Scientist: This site on leucyl/phenylalanyl-tRNA--protein transferase sets a tryptophan and small alanines and threonines among acidic and basic residues. How does a nanobody cover the nonpolar surface while accommodating the charges?

The target is: MSRIEPHAIPPELLLKAYRAGIFPMADSRDDPEVFWVEPKMRAILPLEGFHLSRSLARTLRRGKFTVTCNAAFEAVIDACAAPRPGAEESWISARIRESYIGLHEHGHAHSIECWHNGRLVGGLYGVGFARVFCGESMFSREPDASKVALAWLVASLRKVGAELLDCQFTTPHLASLGAVEIPQSQYLQLLSKAQRPYSSGELAAARALADAVGDGLGIGGAGVVKGDAAALGLPAGFAALRAEGAGSSSPGNVIAQSLTHTS

The starting nanobody is: QVQLQESGGGLVQAGGSLRLSCAASERSSSDIAMGWYRQAPGKEREFVATIFVDGIIDYADSVKGRFTISRDNAKNTVYLQMNSLKPEDTAVYYCAAVVYERGQETYYWGQGTQVTVSS

Co-folded model of the target and the binder:
Amino acid sequence: MSRIEPHAIPPELLLKAYRAGIFPMADSRDDPEVFWVEPKMRAILPLEGFHLSRSLARTLRRGKFTVTCNAAFEAVIDACAAPRPGAEESWISARIRESYIGLHEHGHAHSIECWHNGRLVGGLYGVGFARVFCGESMFSREPDASKVALAWLVASLRKVGAELLDCQFTTPHLASLGAVEIPQSQYLQLLSKAQRPYSSGELAAARALADAVGDGLGIGGAGVVKGDAAALGLPAGFAALRAEGAGSSSPGNVIAQSLTHTS
Amino acid sequence: QVQLQESGGGLVQAGGSLRLSCAASERSSSDIAMGWYRQAPGKEREFVATIFVDGIIDYADSVKGRFTISRDNAKNTVYLQMNSLKPEDTAVYYCAAVVYERGQETYYWGQGTQVTVSS
Repeated sequence: MSRIEPHAIPPELLLKAYRAGIFPMADSRDDPEVFWVEPKMRAILPLEGFHLSRSLARTLRRGKFTVTCNAAFEAVIDACAAPRPGAEESWISARIRESYIGLHEHGHAHSIECWHNGRLVGGLYGVGFARVFCGESMFSREPDASKVALAWLVASLRKVGAELLDCQFTTPHLASLGAVEIPQSQYLQLLSKAQRPYSSGELAAARALADAVGDGLGIGGAGVVKGDAAALGLPAGFAALRAEGAGSSSPGNVIAQSLTHTS
Repeated sequence: QVQLQESGGGLVQAGGSLRLSCAASERSSSDIAMGWYRQAPGKEREFVATIFVDGIIDYADSVKGRFTISRDNAKNTVYLQMNSLKPEDTAVYYCAAVVYERGQETYYWGQGTQVTVSS
């Protein structure tokens, strides 16, 4: 167990690794070191292939959970790192935690939060760049809370024209929601394509969306990236979907509708 | 340290309305939300409503449709408009600011204001 102050991975280095298809892990919660992973098989969730069950659609439409974006990033990563029955250790060490908080402050890591009766009851976080979101971890303290967060994520990613939702490794849970395994070589081709330069039309559309929602972001708000560092516009997509549901008793109707229609 | 000052409580007949106010001394980048909780005699403090920094609102199921939370950012003030009040709404109402720091949620509480709904 290390008692040394966390030495965060510099945000630029961490982002560079993700852009190359590599991500860090630790052996335990207290591990001061990281190791860099490039798996042979990679899990992705096709954005058009998200499985919206009838029960999940009902939960979304009823508005059981209030959903936010980037409202409590630190609380989400801490909840993901917390010990659970059957999973007492975590790859999210103190160093990993501080590294992703740094990336969040630079506009390249995001969280989706689910709230019920004033309590954080589920969520997810991940790394965003260009047309890519790399889902890092999720947690659920009530039935369906993480699935609701994932539904809002997928809808928001579609809204901003994202092309790749990376899950790193498959699980039966993710597979039931539409995740599939592909060879790393195929993943790298998709990753490269998703990072191609933006056209002037794409930049104009992304700017129009950001302007329409007034940057709509809370803490650490991220807009459309200019220049070299391409940020994913996830917060703008989330805000746009919230705005479509403004005045509705159930903003989740917009999400459920968007996930039952192609484009 | 944020300090919270509530006002607007009182006695009202069932079906009536009250508006609570809560002024905050400052805001922090660690803020998650400001909101309202209540505690009836002999019961645990329970959630009523919250408004997140980005303006998203969460309500307890028991008050949804009857209560409205709102915010004036220029005054660092949060309001709770309570309509169609029921005797079951009788409680001390507390303003809360919720921040996340040092690995945990921290609540800063106001002194509370009594709301009494007579039948």

Colleague: Every structure and binding outcome here is computed, not measured. Numbering is sequential along each chain, with no antibody scheme. Initially, binder Ile32 and Phe52 meet target Trp115, while binder Phe47 rests against target Asn117 and Gly118. Each round alters the template, the best design so far.

Scientist: Binder Ile56, in CDR2, touches target Thr68, Phe238 and Arg242. Is p.Ile56Thr a gain or a loss for binding, in your view?

Colleague: A predicted loss. Threonine keeps Thr68 and hydrogen-bonds to Arg242 but gives up Phe238. That nonpolar contact seems worth more than the new bond.

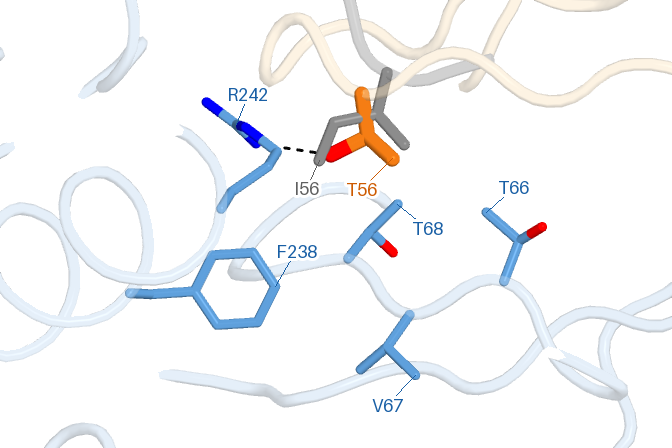
The p.Ile56Thr change near target Thr68, Phe238 and Arg242, with the old side chain gray, the new orange and target residues blue. Here and below, any dashes link polar atoms that lie close in one sampled model; some don't hold up in repeat predictions, and the text doesn't count them.

Scientist: Binder Ile32, in CDR1, touches target Ala72 and Trp115, and CDR2's Asp58 hydrogen-bonds to target Thr66. Would you expect p.Ile32Phe with p.Asp58Phe to destabilise the complex?

Colleague: Yes, severely, in the prediction. No reliable binding arrangement emerges. The rings may crowd the interface, and phenylalanine cannot make aspartate's hydrogen bond, but neither change can be blamed alone.

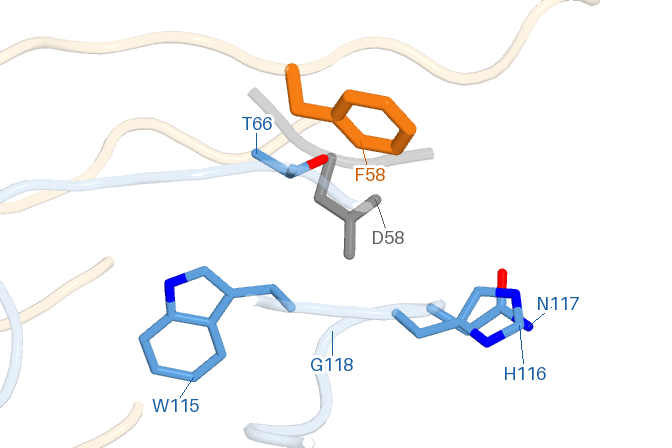
The p.Asp58Phe change near target Thr66 and Trp115.

Scientist: Binder Ile56 touches target Phe238, while Glu105, in CDR3, grazes target Trp115 and Leu120. Describe the predicted consequence of p.Ile56His with p.Glu105Val.

Colleague: Decline, and a steep one. The nanobody's placement becomes uncertain. Polar histidine may suit Phe238 poorly, though losing the glutamate could also matter.

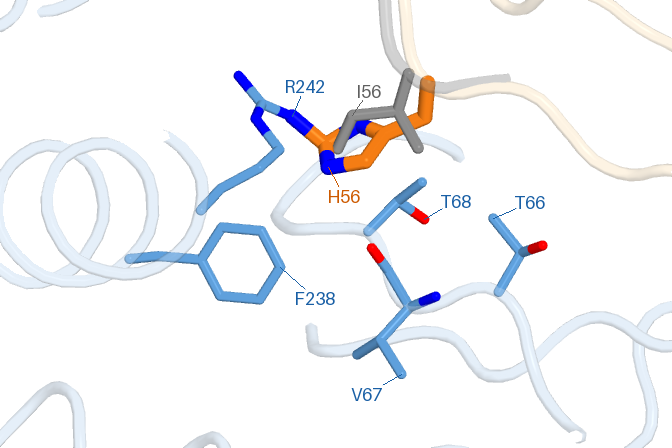
The p.Ile56His change near target Thr68, Phe238 and Arg242.

Scientist: Binder Gly103, in CDR3, just brushes target Asp78. Were the binder to carry p.Gly103Glu, how would it fare?

Colleague: It is predicted to fare far worse than the template, with no dependable docking. A carboxylate beside Asp78 probably brings charge repulsion.

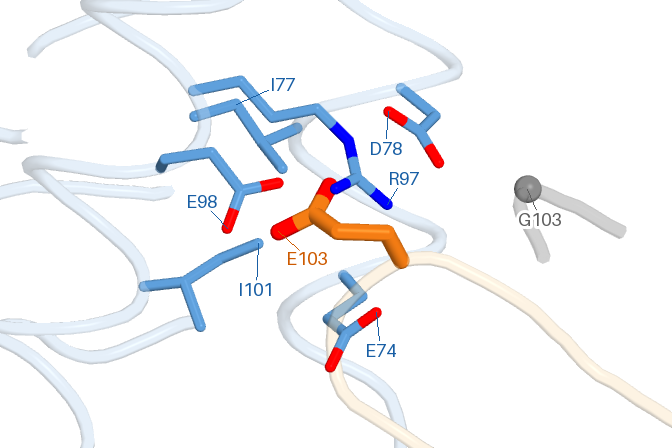
The p.Gly103Glu variant laid onto the template's pose, near target Glu74, Asp78 and Arg97.

Scientist: Binder Phe52, in CDR2, lies against target Thr68 and Trp115. Summarise the consequence of p.Phe52Tyr.

Colleague: Greatly reduced predicted binding. Tyrosine touches the same residues, but the nanobody shifts. Perhaps the original fit leaves no room for a hydroxyl.

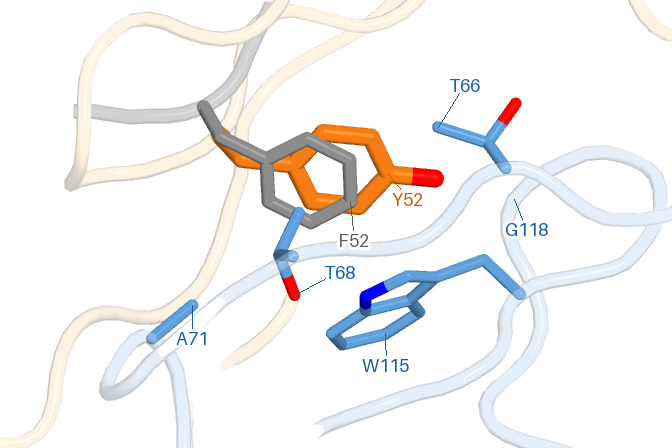
The p.Phe52Tyr change near target Thr68 and Trp115.

Scientist: Binder Phe52 meets target Trp115, and binder Asp58 bonds to target Thr66. Is p.Phe52Lys with p.Asp58Thr a gain or a loss?

Colleague: A large computed loss, leaving the binding geometry unresolved. Burying lysine's charge against tryptophan could be costly, but the threonine's share is unknown.

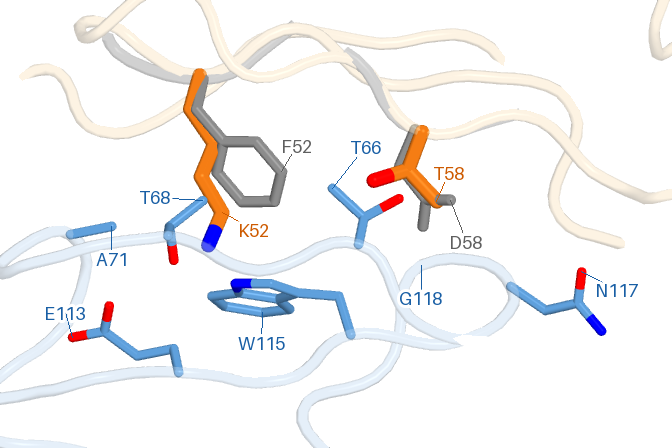
The p.Phe52Lys and p.Asp58Thr variant laid onto the template's pose, near target Thr66, Thr68 and Trp115.

Scientist: Binder Tyr100, in CDR3, lies along target Glu74, Ala75 and Asp78, hydrogen-bonding to the last. Would p.Tyr100Leu, with p.Phe52Leu beside target Trp115, destabilise the complex?

Colleague: Yes, marked destabilisation is expected, and no trustworthy pose appears. Both positions remain hydrophobic, so ring shape or the lost hydrogen bond may matter.

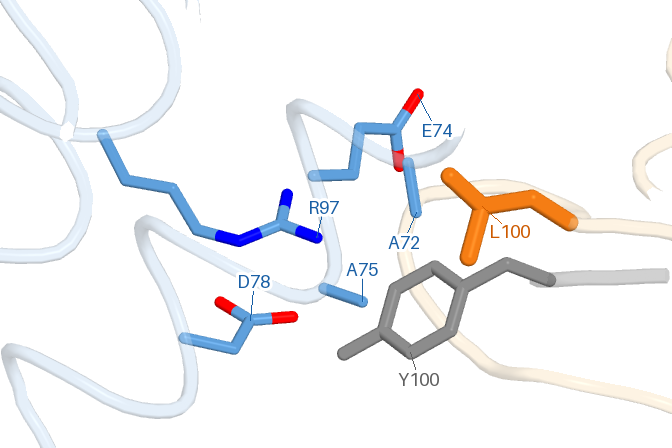
The p.Tyr100Leu change laid onto the template's pose, near target Glu74, Ala75 and Asp78.

Scientist: Binder Tyr107, in CDR3, skims target Gly118. What verdict describes p.Tyr107Ala together with p.Phe52Leu at the target Trp115 contact?

Colleague: Decline, predicted to be large. The binder cannot be placed reliably. Sharing p.Phe52Leu with the previous round casts suspicion on it, although neither round isolates it.

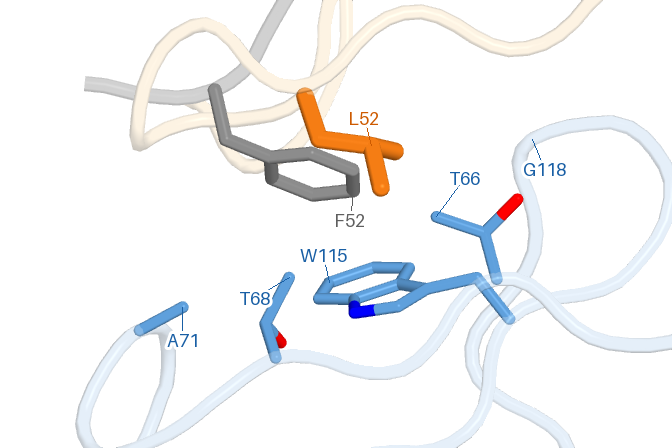
The p.Phe52Leu change near target Thr68 and Trp115.

Scientist: Binder Ser29, in CDR1, has no lasting target contact, whereas Ile56 meets target Thr68, Phe238 and Arg242. How would p.Ser29Thr with p.Ile56Phe fare?

Colleague: Far below the template, by prediction, and without a settled orientation. Phenylalanine may be too bulky for isoleucine's space, though the CDR1 change could contribute.

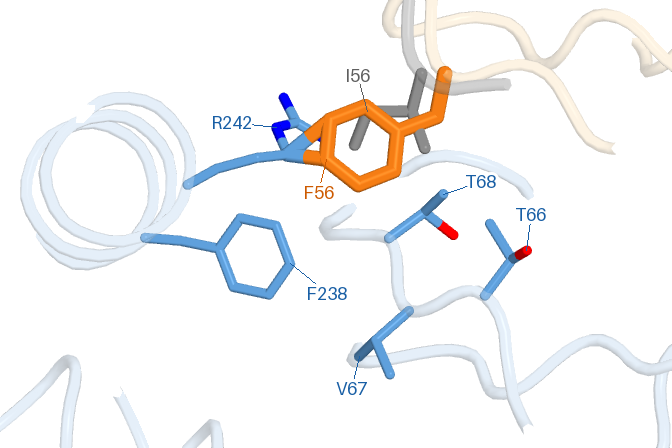
The p.Ile56Phe change near target Thr68, Phe238 and Arg242.

Scientist: Binder Tyr59, in CDR2, makes no consistent contact, unlike Phe52 on target Thr68 and Trp115. Summarise p.Phe52Ile with p.Tyr59Thr.

Colleague: Sharply reduced binding in the model. Isoleucine keeps both partners, binder Thr59 stays out of steady contact, and binder Val53 gains target Ala71. These contacts do not explain the drop.

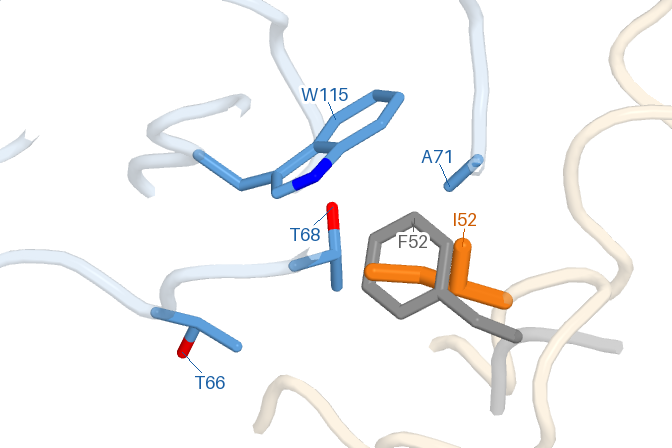
The p.Phe52Ile change near target Thr68, Ala71 and Trp115.

Scientist: Now p.Tyr59Thr, at that noncontacting position, accompanies p.Ile56Phe at the target Phe238 contact. Gain or loss?

Colleague: A heavy predicted loss, with no convincing placement. Crowding at binder position 56 is again plausible, but Tyr59 might also support the nanobody's own structure.

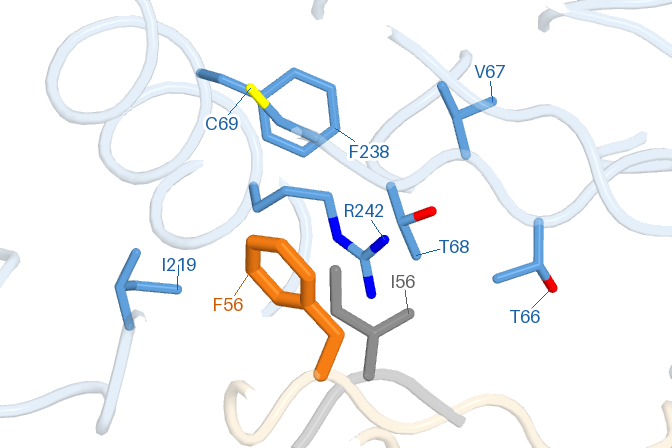
The p.Ile56Phe change near target Thr68, Ile219, Phe238 and Arg242.

Scientist: In CDR2, binder Ile57 grazes target Thr66, and binder Asp58 hydrogen-bonds to it. Would you expect p.Ile57His with p.Asp58Ser to destabilise the complex?

Colleague: No, it is predicted to be stabilised, and both changes enter the template. Histidine still grazes Thr66, and serine keeps the bond, so the contacts offer little explanation. A small neutral residue may be easier to strip of water than aspartate, but the credit belongs to the pair.

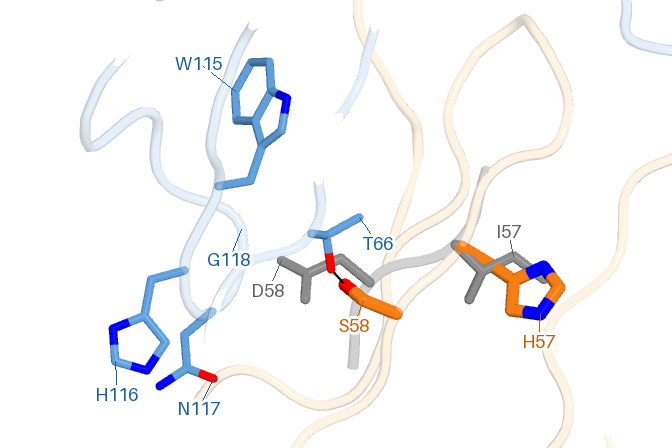
The p.Ile57His and p.Asp58Ser changes near target Thr66 and Trp115.

Scientist: Binder Gly103 has only its glancing contact with target Asp78. Describe p.Gly103Arg.

Colleague: Improvement, as predicted, so it joins the template. Arginine forms a salt bridge with Asp78 and lies against target Arg97 despite their like charges. Given glutamate's opposite outcome here, complementing Asp78 probably outweighs that repulsion.

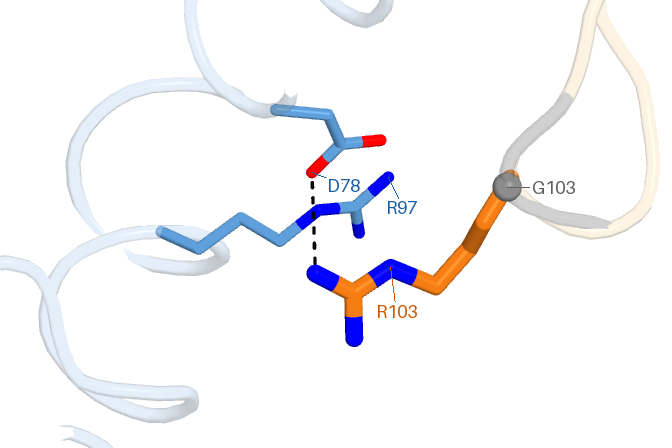
The p.Gly103Arg change near target Asp78 and Arg97.

Scientist: Binder Val98 and Gln104, both in CDR3, lack steady target contacts. Were the binder to carry p.Val98Leu and p.Gln104Lys, how would it fare?

Colleague: Better than the template in the prediction, and both carry forward. Leucine reaches target Trp115, while lysine finds no regular partner. Binder Glu105 now rests on target Leu120 and forms a salt bridge with target Arg141. Longer nonpolar reach and an adjusted loop may both help, though the changes' effects cannot be separated.

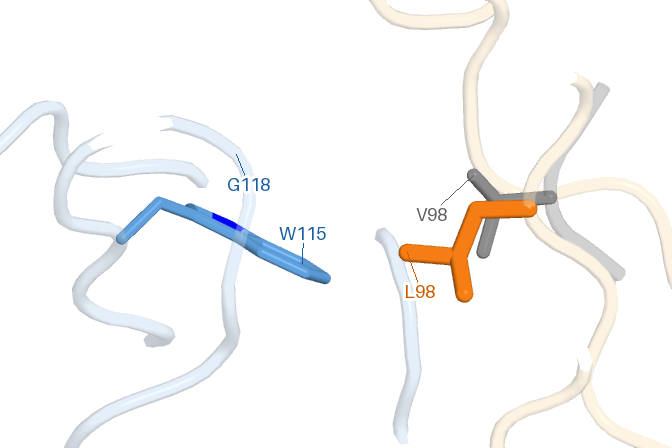
The p.Val98Leu change near target Trp115 and Gly118.

Scientist: Binder Tyr100 covers target Glu74, Ala75 and Asp78 and hydrogen-bonds to Asp78. Summarise the consequence of p.Tyr100Asn.

Colleague: Much reduced predicted binding. Asparagine retains only Ala75. Binder Arg103 gains packing against Asp78, and binder Glu105 against Ala75, but these apparently cannot replace the ring's coverage and the hydroxyl's bond.

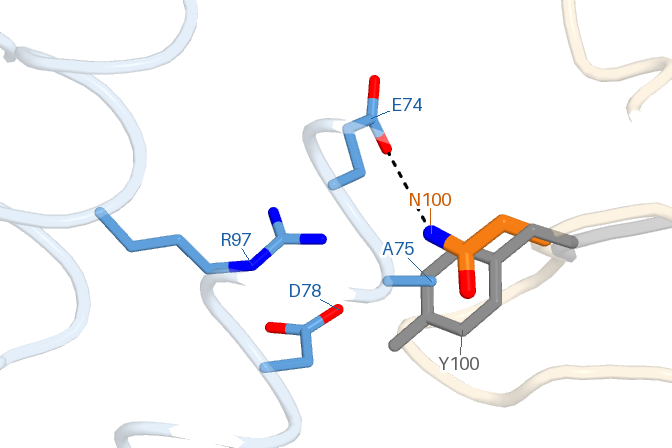
The p.Tyr100Asn change near target Glu74, Ala75 and Asp78.

Scientist: Which design is best overall?

Colleague: The one carrying p.Ile57His, p.Asp58Ser, p.Val98Leu, p.Gly103Arg and p.Gln104Lys. It is predicted to bind far better than the start, with a confidently modelled interface.

Its sequence is: QVQLQESGGGLVQAGGSLRLSCAASERSSSDIAMGWYRQAPGKEREFVATIFVDGIHSYADSVKGRFTISRDNAKNTVYLQMNSLKPEDTAVYYCAALVYERRKETYYWGQGTQVTVSS

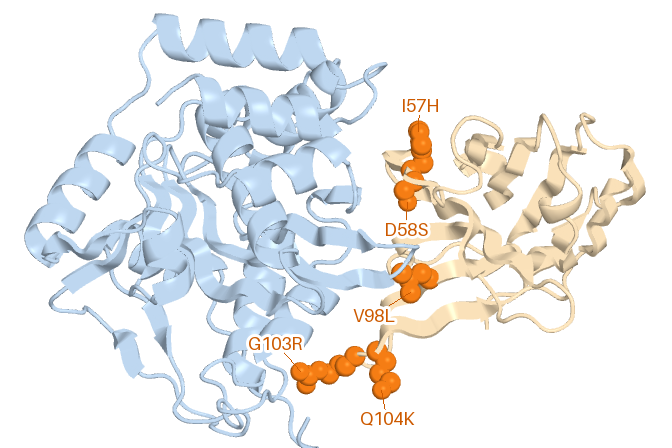
The final complex, with the target pale blue, the binder pale orange and side chains that differ from the start as orange spheres.

Scientist: What does this target want from a binder?

Colleague: The predictions favor closely fitted nonpolar side chains: binder Ile32, Phe52 and Leu98 around target Trp115, binder Ile56 against target Phe238, and framework Phe47 on the target's Asn117–Gly118 loop. Around these they favor matched polar partners. Binder Tyr100 and Arg103 both engage target Asp78, binder Ser58 bonds to target Thr66, binder Glu105 pairs with target Arg141, and binder Tyr107 bonds to the backbone of target Gly118.

In the binder, they argue against a negative charge at 103, an added hydroxyl at 52, and smaller polar residues at 56 or 100. Non-aromatic residues at 52 and rings at 32, 56 or 58 also look unfavorable, although that evidence comes only from paired changes.